Ribosome-binding factor A is a bacterial protein that helps the small ribosomal subunit mature, and the target here came from Phycisphaerae. Its site spanned β-strands, the adjoining loops and the helices on either side.

Target sequence: MSSHRVERVASVVRMVVSDAIANRLSDPRISHMSSVTRVEVSGDLRYATVLVSVMGSDTEGRRTLAGLQHARGYVQSLLAKRLTLRQCPLLRFQLDESIKRGSETVRLIEQTMAHDRPEATPAGEATAGEPAREPERNSGAGA

The starting design was a helical minibinder of 88 residues: SAVEEAKRRLAALGRRLVAEVKKGMSEDEKRVIDAHLERGLLRLARNLESGYRFFLEFLPALERELGVDRAYLERVAREATRIYEAAQ

Predicted starting complex, target first:
């Protein structure tokens, strides 16, 4: 019951913030490669934390966060129009750096997979996405 | 119309690209890549040129941030441009 309401509010927050970033905010600090990845709404509906991924340098990420913080009041007003005042959580912005970590992992693996090897175990735990792998033995499948 | 057909083709290209990029990623990484695609699709739905420009920025970002093969991304870029120019 209460989680259903939290989910509905999170969905509206995601929609409003994503539309604002894509179509309404013109602050040059906000990267063209920024996107909302998740919204977490507190159980009492007082706060909504919006996680934003930026595909770019650390500086671009920090600059984007600063632009979003500067625009927060405007975005808050857009959200309030879509929700009743009693249900309008206060927006908070944070960076989602999940992809940055994965990018470094992928590059390191590719740089160190010299040879010869088949298999890599990919994905997931296998991880490492190598697809590679040690490949000559297992990439050719039993090769 | 030619514009709406180009939007559909570019959306399909973006979805195929992301499906390939996501192979081997964790669920957190997949969520992030899907979110970036959705941003591009929102721009594309509103305006073909805006969606096309997003696409042209997204591809280099995939190489730079995720190490996706440049030659593959250049082929995707050429196809995206072909789709866009067919609607001009």

Every structure described here was computed, and each effect reflects how a model rated the interface, with nothing measured experimentally.

At the start, the binder's second helix laid V32, A35 and H36 against the target's strands, while R39 and R46 reached target A22 and N23, respectively. The third helix covered target M33 and M55 with F54, F58 and their neighbours.

## Mutant 1: R43E

Introducing R43E raised predicted binding, and the mutant became the running best. On the second helix, the arginine had only grazed target H32, and the glutamate merely brushed target A22. Binder R39 also lost a hydrogen bond to target S34. These contacts did not explain the gain.

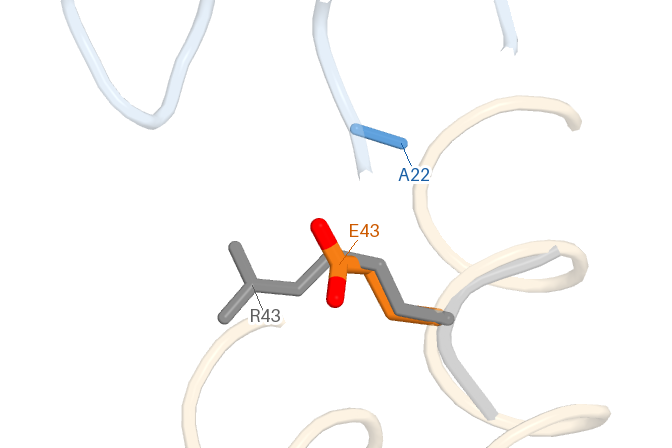
R43E near target A22, with the old binder laid onto the new pose, the old side chain in gray, the new in orange and the target in blue. The close-ups each come from a single predicted structure, whose polar contacts are dashed; the text goes by what most predictions agree on, which may be fewer bonds.

## Mutant 2: R46Y

R46Y left modelled binding essentially unchanged and was not kept. The arginine, on the second helix, had rested against target N23 and hydrogen-bonded to it, whereas the tyrosine found no lasting partner in a shifted pose. That contact therefore appeared dispensable.

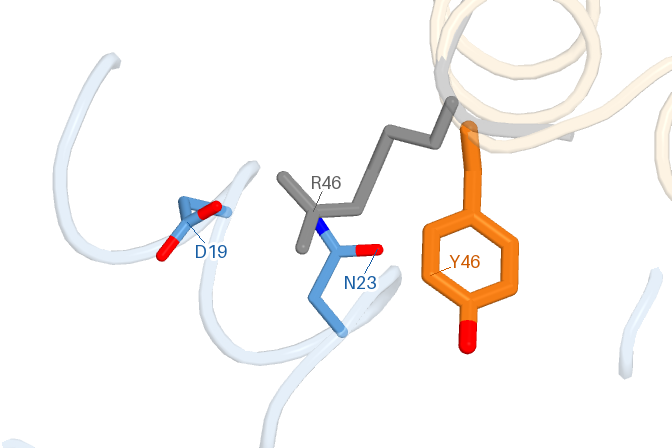
R46Y with target D19 and N23.

## Mutant 3: E38K

The E38K mutant's predicted affinity was lower than that of the running best. E38, on the second helix, had formed a salt bridge with target R14. Lysine put a positive charge beside that arginine, and the binder shifted. Exchanging attraction for repulsion probably caused the loss.

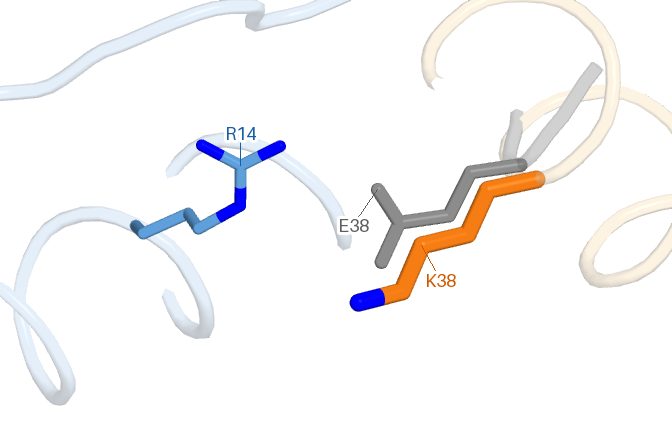
E38K beside target R14.

## Mutant 4: V32I/L66T/G67M

With V32I/L66T/G67M applied, computed binding was greatly reduced. I32 kept valine's contacts with target T37 and I99 and added D96 and S98, while M67, in a binder loop, settled against target V106. On the third helix, however, L66 had lain against target M55 and I99, and threonine only skimmed the latter. Losing this hydrophobic cover may have mattered, but the pose moved and no mutation was tested alone.

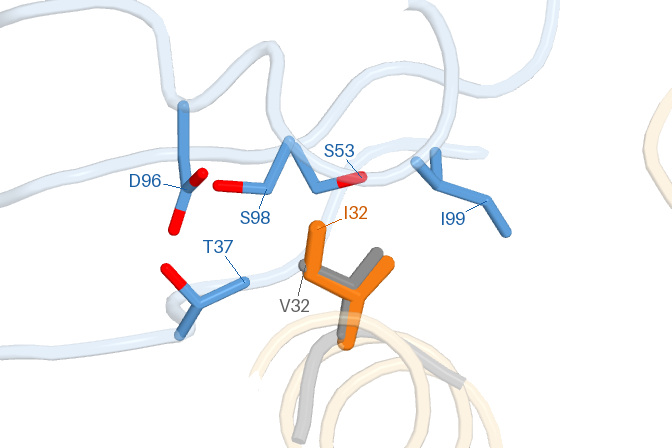
V32I among target T37, S53, D96, S98 and I99.

## Mutant 5: G67S

Introducing G67S left predicted binding about the same, so glycine stayed. It had lightly touched target V106 and R107, and serine formed a backbone-to-backbone hydrogen bond with R107. As the pose adjusted, binder V32 traded target T37 for S53, and binder D28 and R39 picked up contacts, all without evident net benefit.

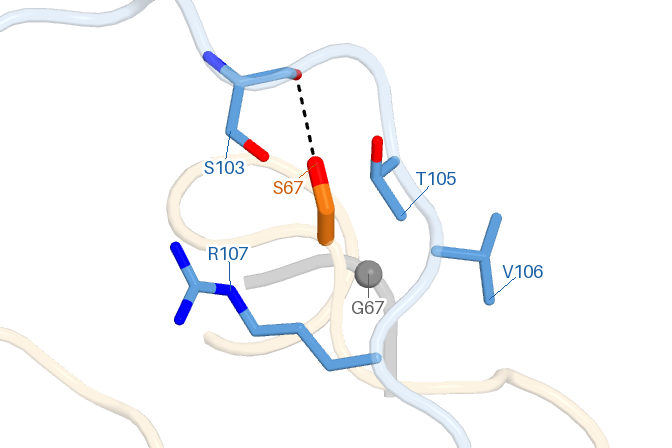
G67S with target S103, T105, V106 and R107.

## Mutant 6: H36R

H36R sharply weakened modelled binding. From the second helix, the histidine had nestled against target S34, S35, S53 and M55, hydrogen-bonding to S35 and S53. In a shifted pose, arginine retained only the S53 bond and the M55 contact, and binder F58 came away from target M33. A flexible, charged chain seemed a poor substitute for a ring on this uncharged patch.

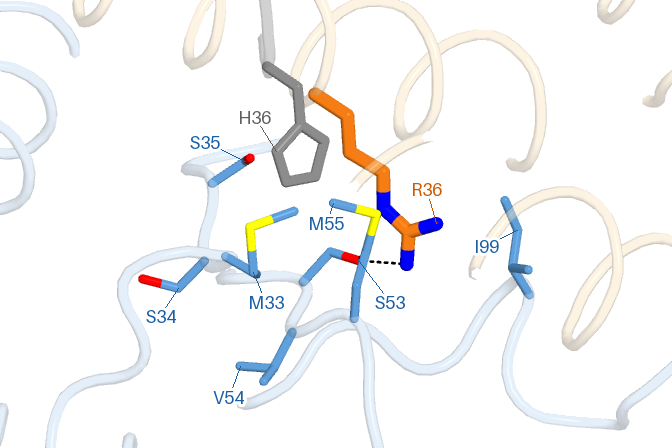
H36R with target M33 to S35, S53 to M55, and I99.

## Mutant 7: H36Y

Compared with the running best, the H36Y mutant had higher predicted affinity, and it was carried forward with R43E. Tyrosine covered the same four target residues as histidine and added M33. It gave up the hydrogen bond to target S35, kept the one to S53, and bonded to the backbone of M33, S53, V54 and M55. The pose shifted, and the backbone of binder A35 now bonded to target S35. The larger ring probably suited this patch by combining a broad packing face with a hydroxyl able to reach main-chain groups.

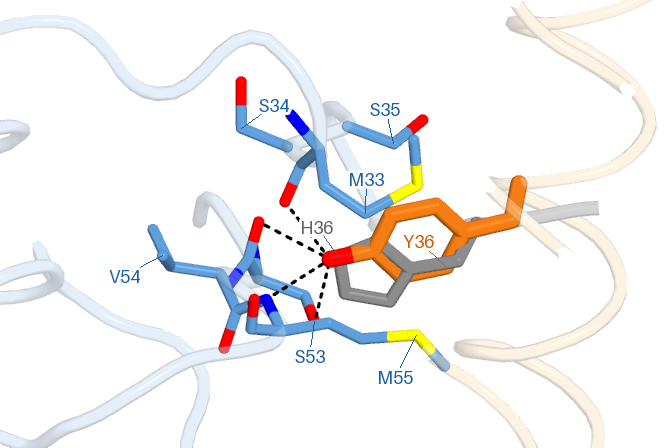
H36Y with target M33, S34, S35, S53, V54 and M55.

## Mutant 8: R39N

With R39N applied, binding was predicted to fall steeply. R39, on the second helix, had leaned on target A22 and hydrogen-bonded to the backbone of H32 and S34. The shorter asparagine kept only the S34 bond. As the binder moved, L42 left target S18 and R46 lost its bond to the backbone of target A22. In this background, arginine's reach apparently helped to hold the target's helix and loop.

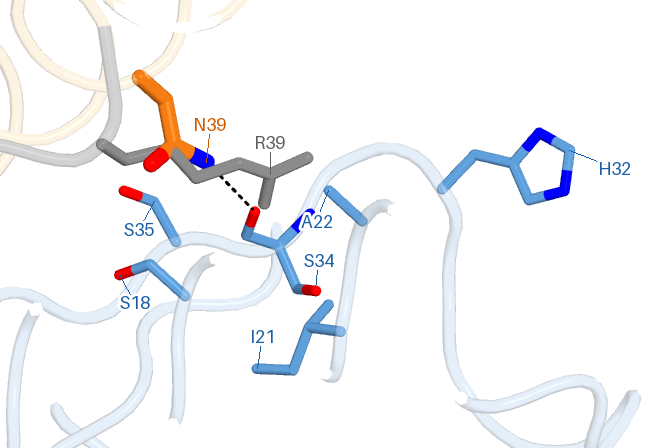
R39N with target S18, I21, A22, H32, S34 and S35.

## Mutant 9: I33L/R39N/E43R

Introducing I33L/R39N/E43R raised predicted binding, and all three mutations joined H36Y in the running best. In a shifted pose, L33 lacked isoleucine's contact with target I99, and N39 hydrogen-bonded to target S35 and the S34 backbone. Where E43 had scarcely reached target A22 and H32, the restored R43 lay against both, bonding to H32 and the A22 backbone.

Because R39N alone had been so damaging, one or both of its companions must have compensated. Plausibly, R43 took over the partners that R39 had released, which would also explain why it had made so little contact while R39 was present. A contribution from I33L could not be excluded.

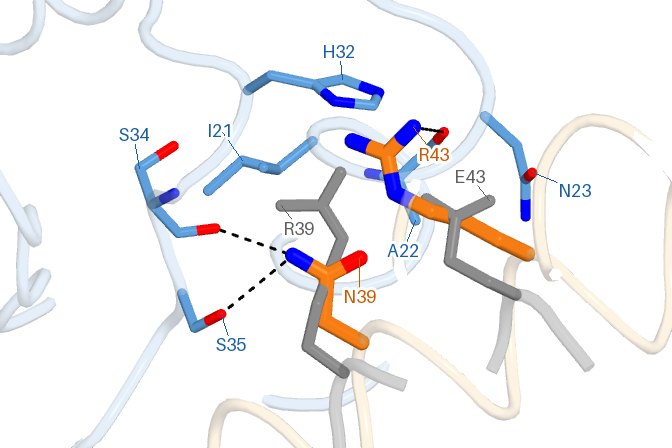
R39N and E43R with target I21, A22, N23, H32, S34 and S35.

## Mutant 10: F54N

F54N weakened computed binding. The phenyl ring on the third helix had covered target H32 and M33, whereas asparagine offered only a hydrogen bond to the H32 backbone. The binder shifted, and N39 lost both its bonds to the target. New polar contacts, including a salt bridge from binder E29 to target R107, apparently could not offset these losses.

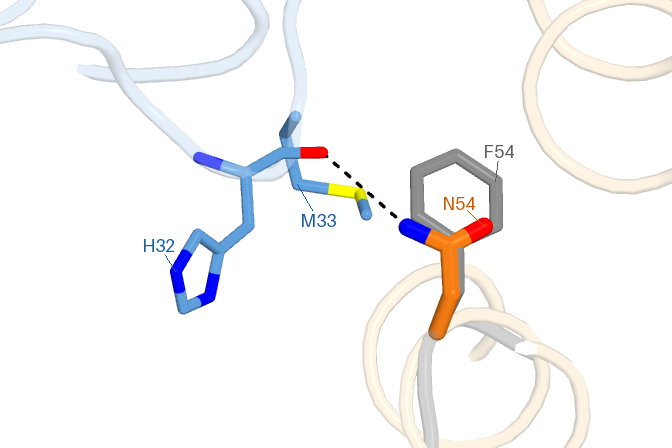
F54N at target H32 and M33, with the old binder laid onto the new pose.

## Mutant 11: V32A/L42N/F54E

The V32A/L42N/F54E mutant's predicted affinity was far below that of the running best. Previously, V32 had touched target I99, L42 target S18 and N23, and F54 target H32 and M33. The mutant could not be placed reliably, so its contacts were unknown. Shrinking or making polar three hydrophobic side chains at once probably removed too much packing.

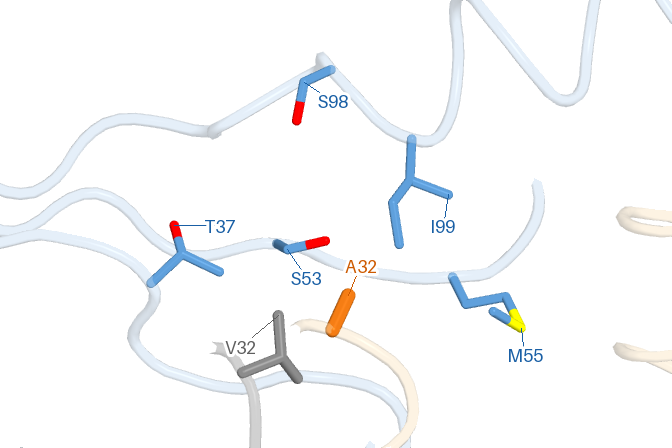
V32A with target T37, S53, M55, S98 and I99.

## Mutant 12: E38D/E57F/R64F

With E38D/E57F/R64F applied, modelled binding was much reduced. The pose moved, and the shorter D38 lost glutamate's salt bridge to target R14 and hydrogen bond to S18. On the third helix, F57 kept contact with target M33 but no longer engaged H32. Position 64 had no stable partner before or after. The lost polar links at 38 and 57 were the likeliest causes, in unknown proportion.

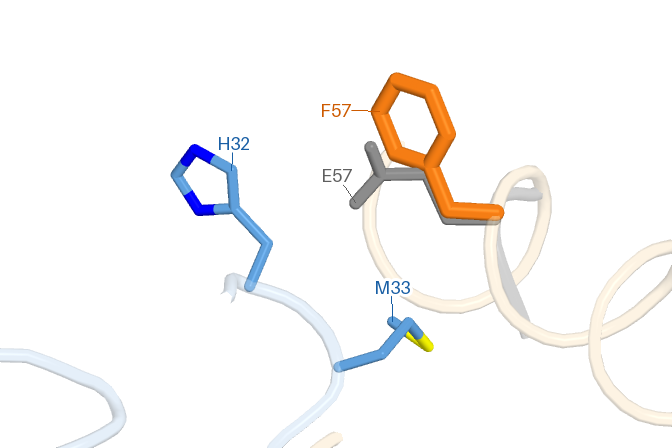
E57F beside target H32 and M33.

## Mutant 13: L42Q/R43V/E57S

Introducing L42Q/R43V/E57S lowered predicted binding severely, and the binder adopted a different pose. Q42 only brushed target S11, R14 and M15, V43 sat against target D19, and S57 grazed target A22. R43 and E57 had both hydrogen-bonded to target H32, so removing them together with the leucine may have released the binder from its former seat.

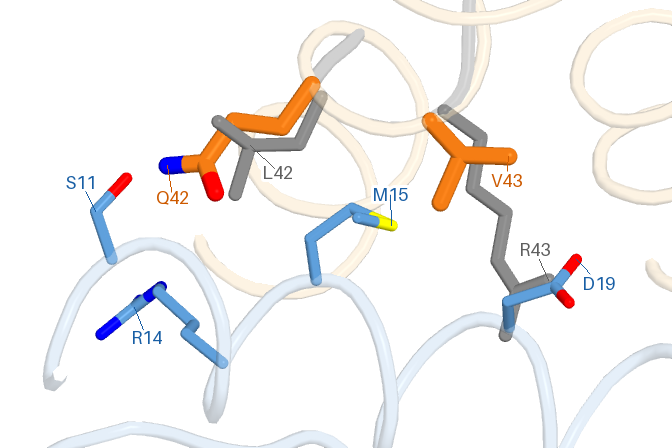
R43V and L42Q with target S11, R14, M15 and D19, with the old binder laid onto the new pose.

## Mutant 14: L42P/R43F/L66F

L42P/R43F/L66F greatly weakened computed binding, and no trustworthy pose emerged. Proline may have distorted the second helix where L42 had met target S18 and N23. Phenylalanine could not reproduce the side-chain hydrogen bonds of R43, and it added bulk where L66 had touched target I99. Any of the three could have contributed.

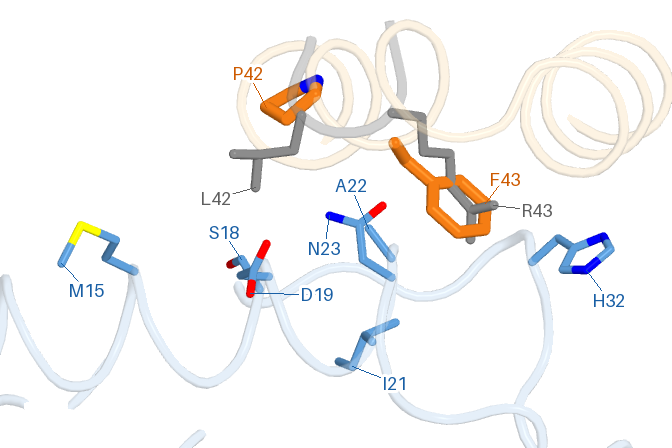
R43F and L42P with target M15, S18, D19, I21, A22, N23 and H32.

## Mutant 15: E57D

The E57D mutant's predicted affinity roughly matched that of the running best, which was retained. Aspartate preserved the hydrogen bond and packing with target H32 but lost contact with M33. This suggested that either acid could serve the histidine, and that touching the methionine from here mattered little.

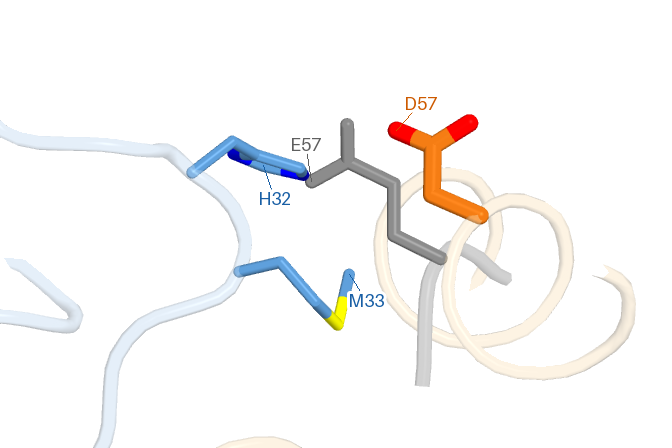
E57D beside target H32 and M33.

## Mutant 16: Y36A/L42Q/E65A

With Y36A/L42Q/E65A applied, binding was expected to be far weaker. A36 made only glancing contact with target S35 and M55, leaving none of tyrosine's hydrogen bonds, and binder N39 lost its bond to target S35 as the pose shifted. Q42 still met target S18, and A65 still met target M55. The contacts thus pointed to the missing tyrosine, although its effect was not isolated.

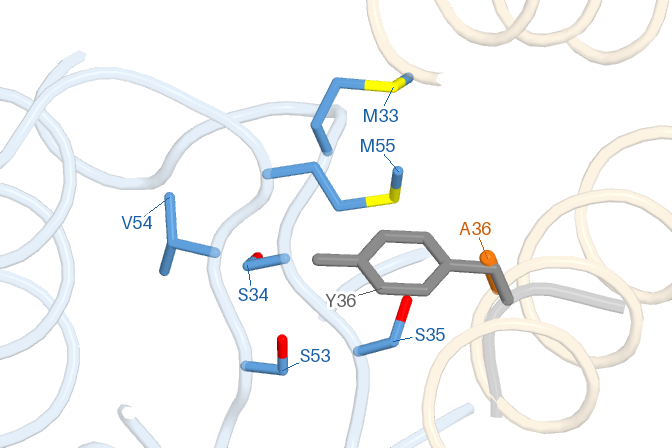
Y36A with target M33, S34, S35, S53, V54 and M55.

## Mutant 17: E63V/E65D/G67S

Introducing E63V/E65D/G67S left predicted binding much as it was, and the mutations were not kept. Positions 63 and 67 had no persistent target contact in either form. D65 stayed against target M55 and added a hydrogen bond to the G56 backbone. The end of the third helix and its adjoining loop seemed to tolerate these substitutions.

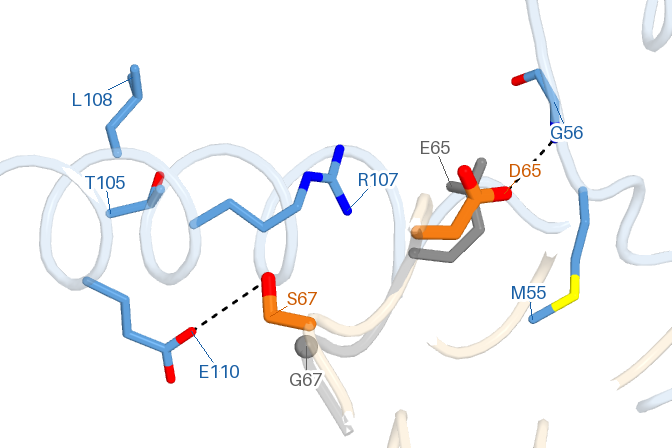
E65D and G67S with target M55, G56, T105, R107, L108 and E110.

## The final design

The best design overall was mutant 9, whose predicted binding was far stronger than the starting design's and whose interface was modelled with confidence. Because position 43 had reverted to arginine, it differed from the start only by I33L/H36Y/R39N.

Final sequence: SAVEEAKRRLAALGRRLVAEVKKGMSEDEKRVLDAYLENGLLRLARNLESGYRFFLEFLPALERELGVDRAYLERVAREATRIYEAAQ

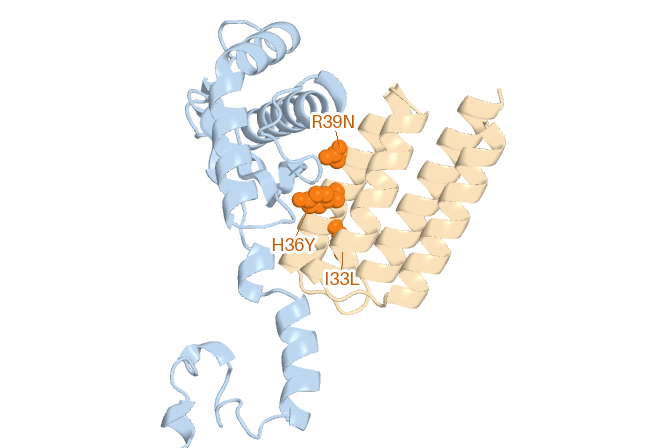
The final complex, with the target in pale blue, the binder in pale orange and the side chains changed by I33L/H36Y/R39N as orange spheres.

## What the target wanted from a binder

At the centre, the predictions favored tyrosine at binder position 36, lying across the target's strands and hydrogen-bonding to the backbone. Around it they favored hydrophobic packing, with an aromatic ring at 54 against target H32 and M33. The best design also placed V32 and L66 on target I99 and L42 on target S18, though these were changed only in combinations. F58 and A61, on the two target methionines, went untested.

Among polar contacts, the predictions favored glutamate at 38 facing target R14 and accepted either acid at 57 beside target H32. They also favored an arginine reaching target A22 and H32, either from 39 or, in the best design, from 43 alongside N39 and L33.

The changes they disfavored were lysine at 38, arginine at 36, asparagine in place of the ring at 54, and shortening R39 without compensation. Combinations that stripped several packing or hydrogen-bonding side chains, including one that put proline in the second helix, also fared badly.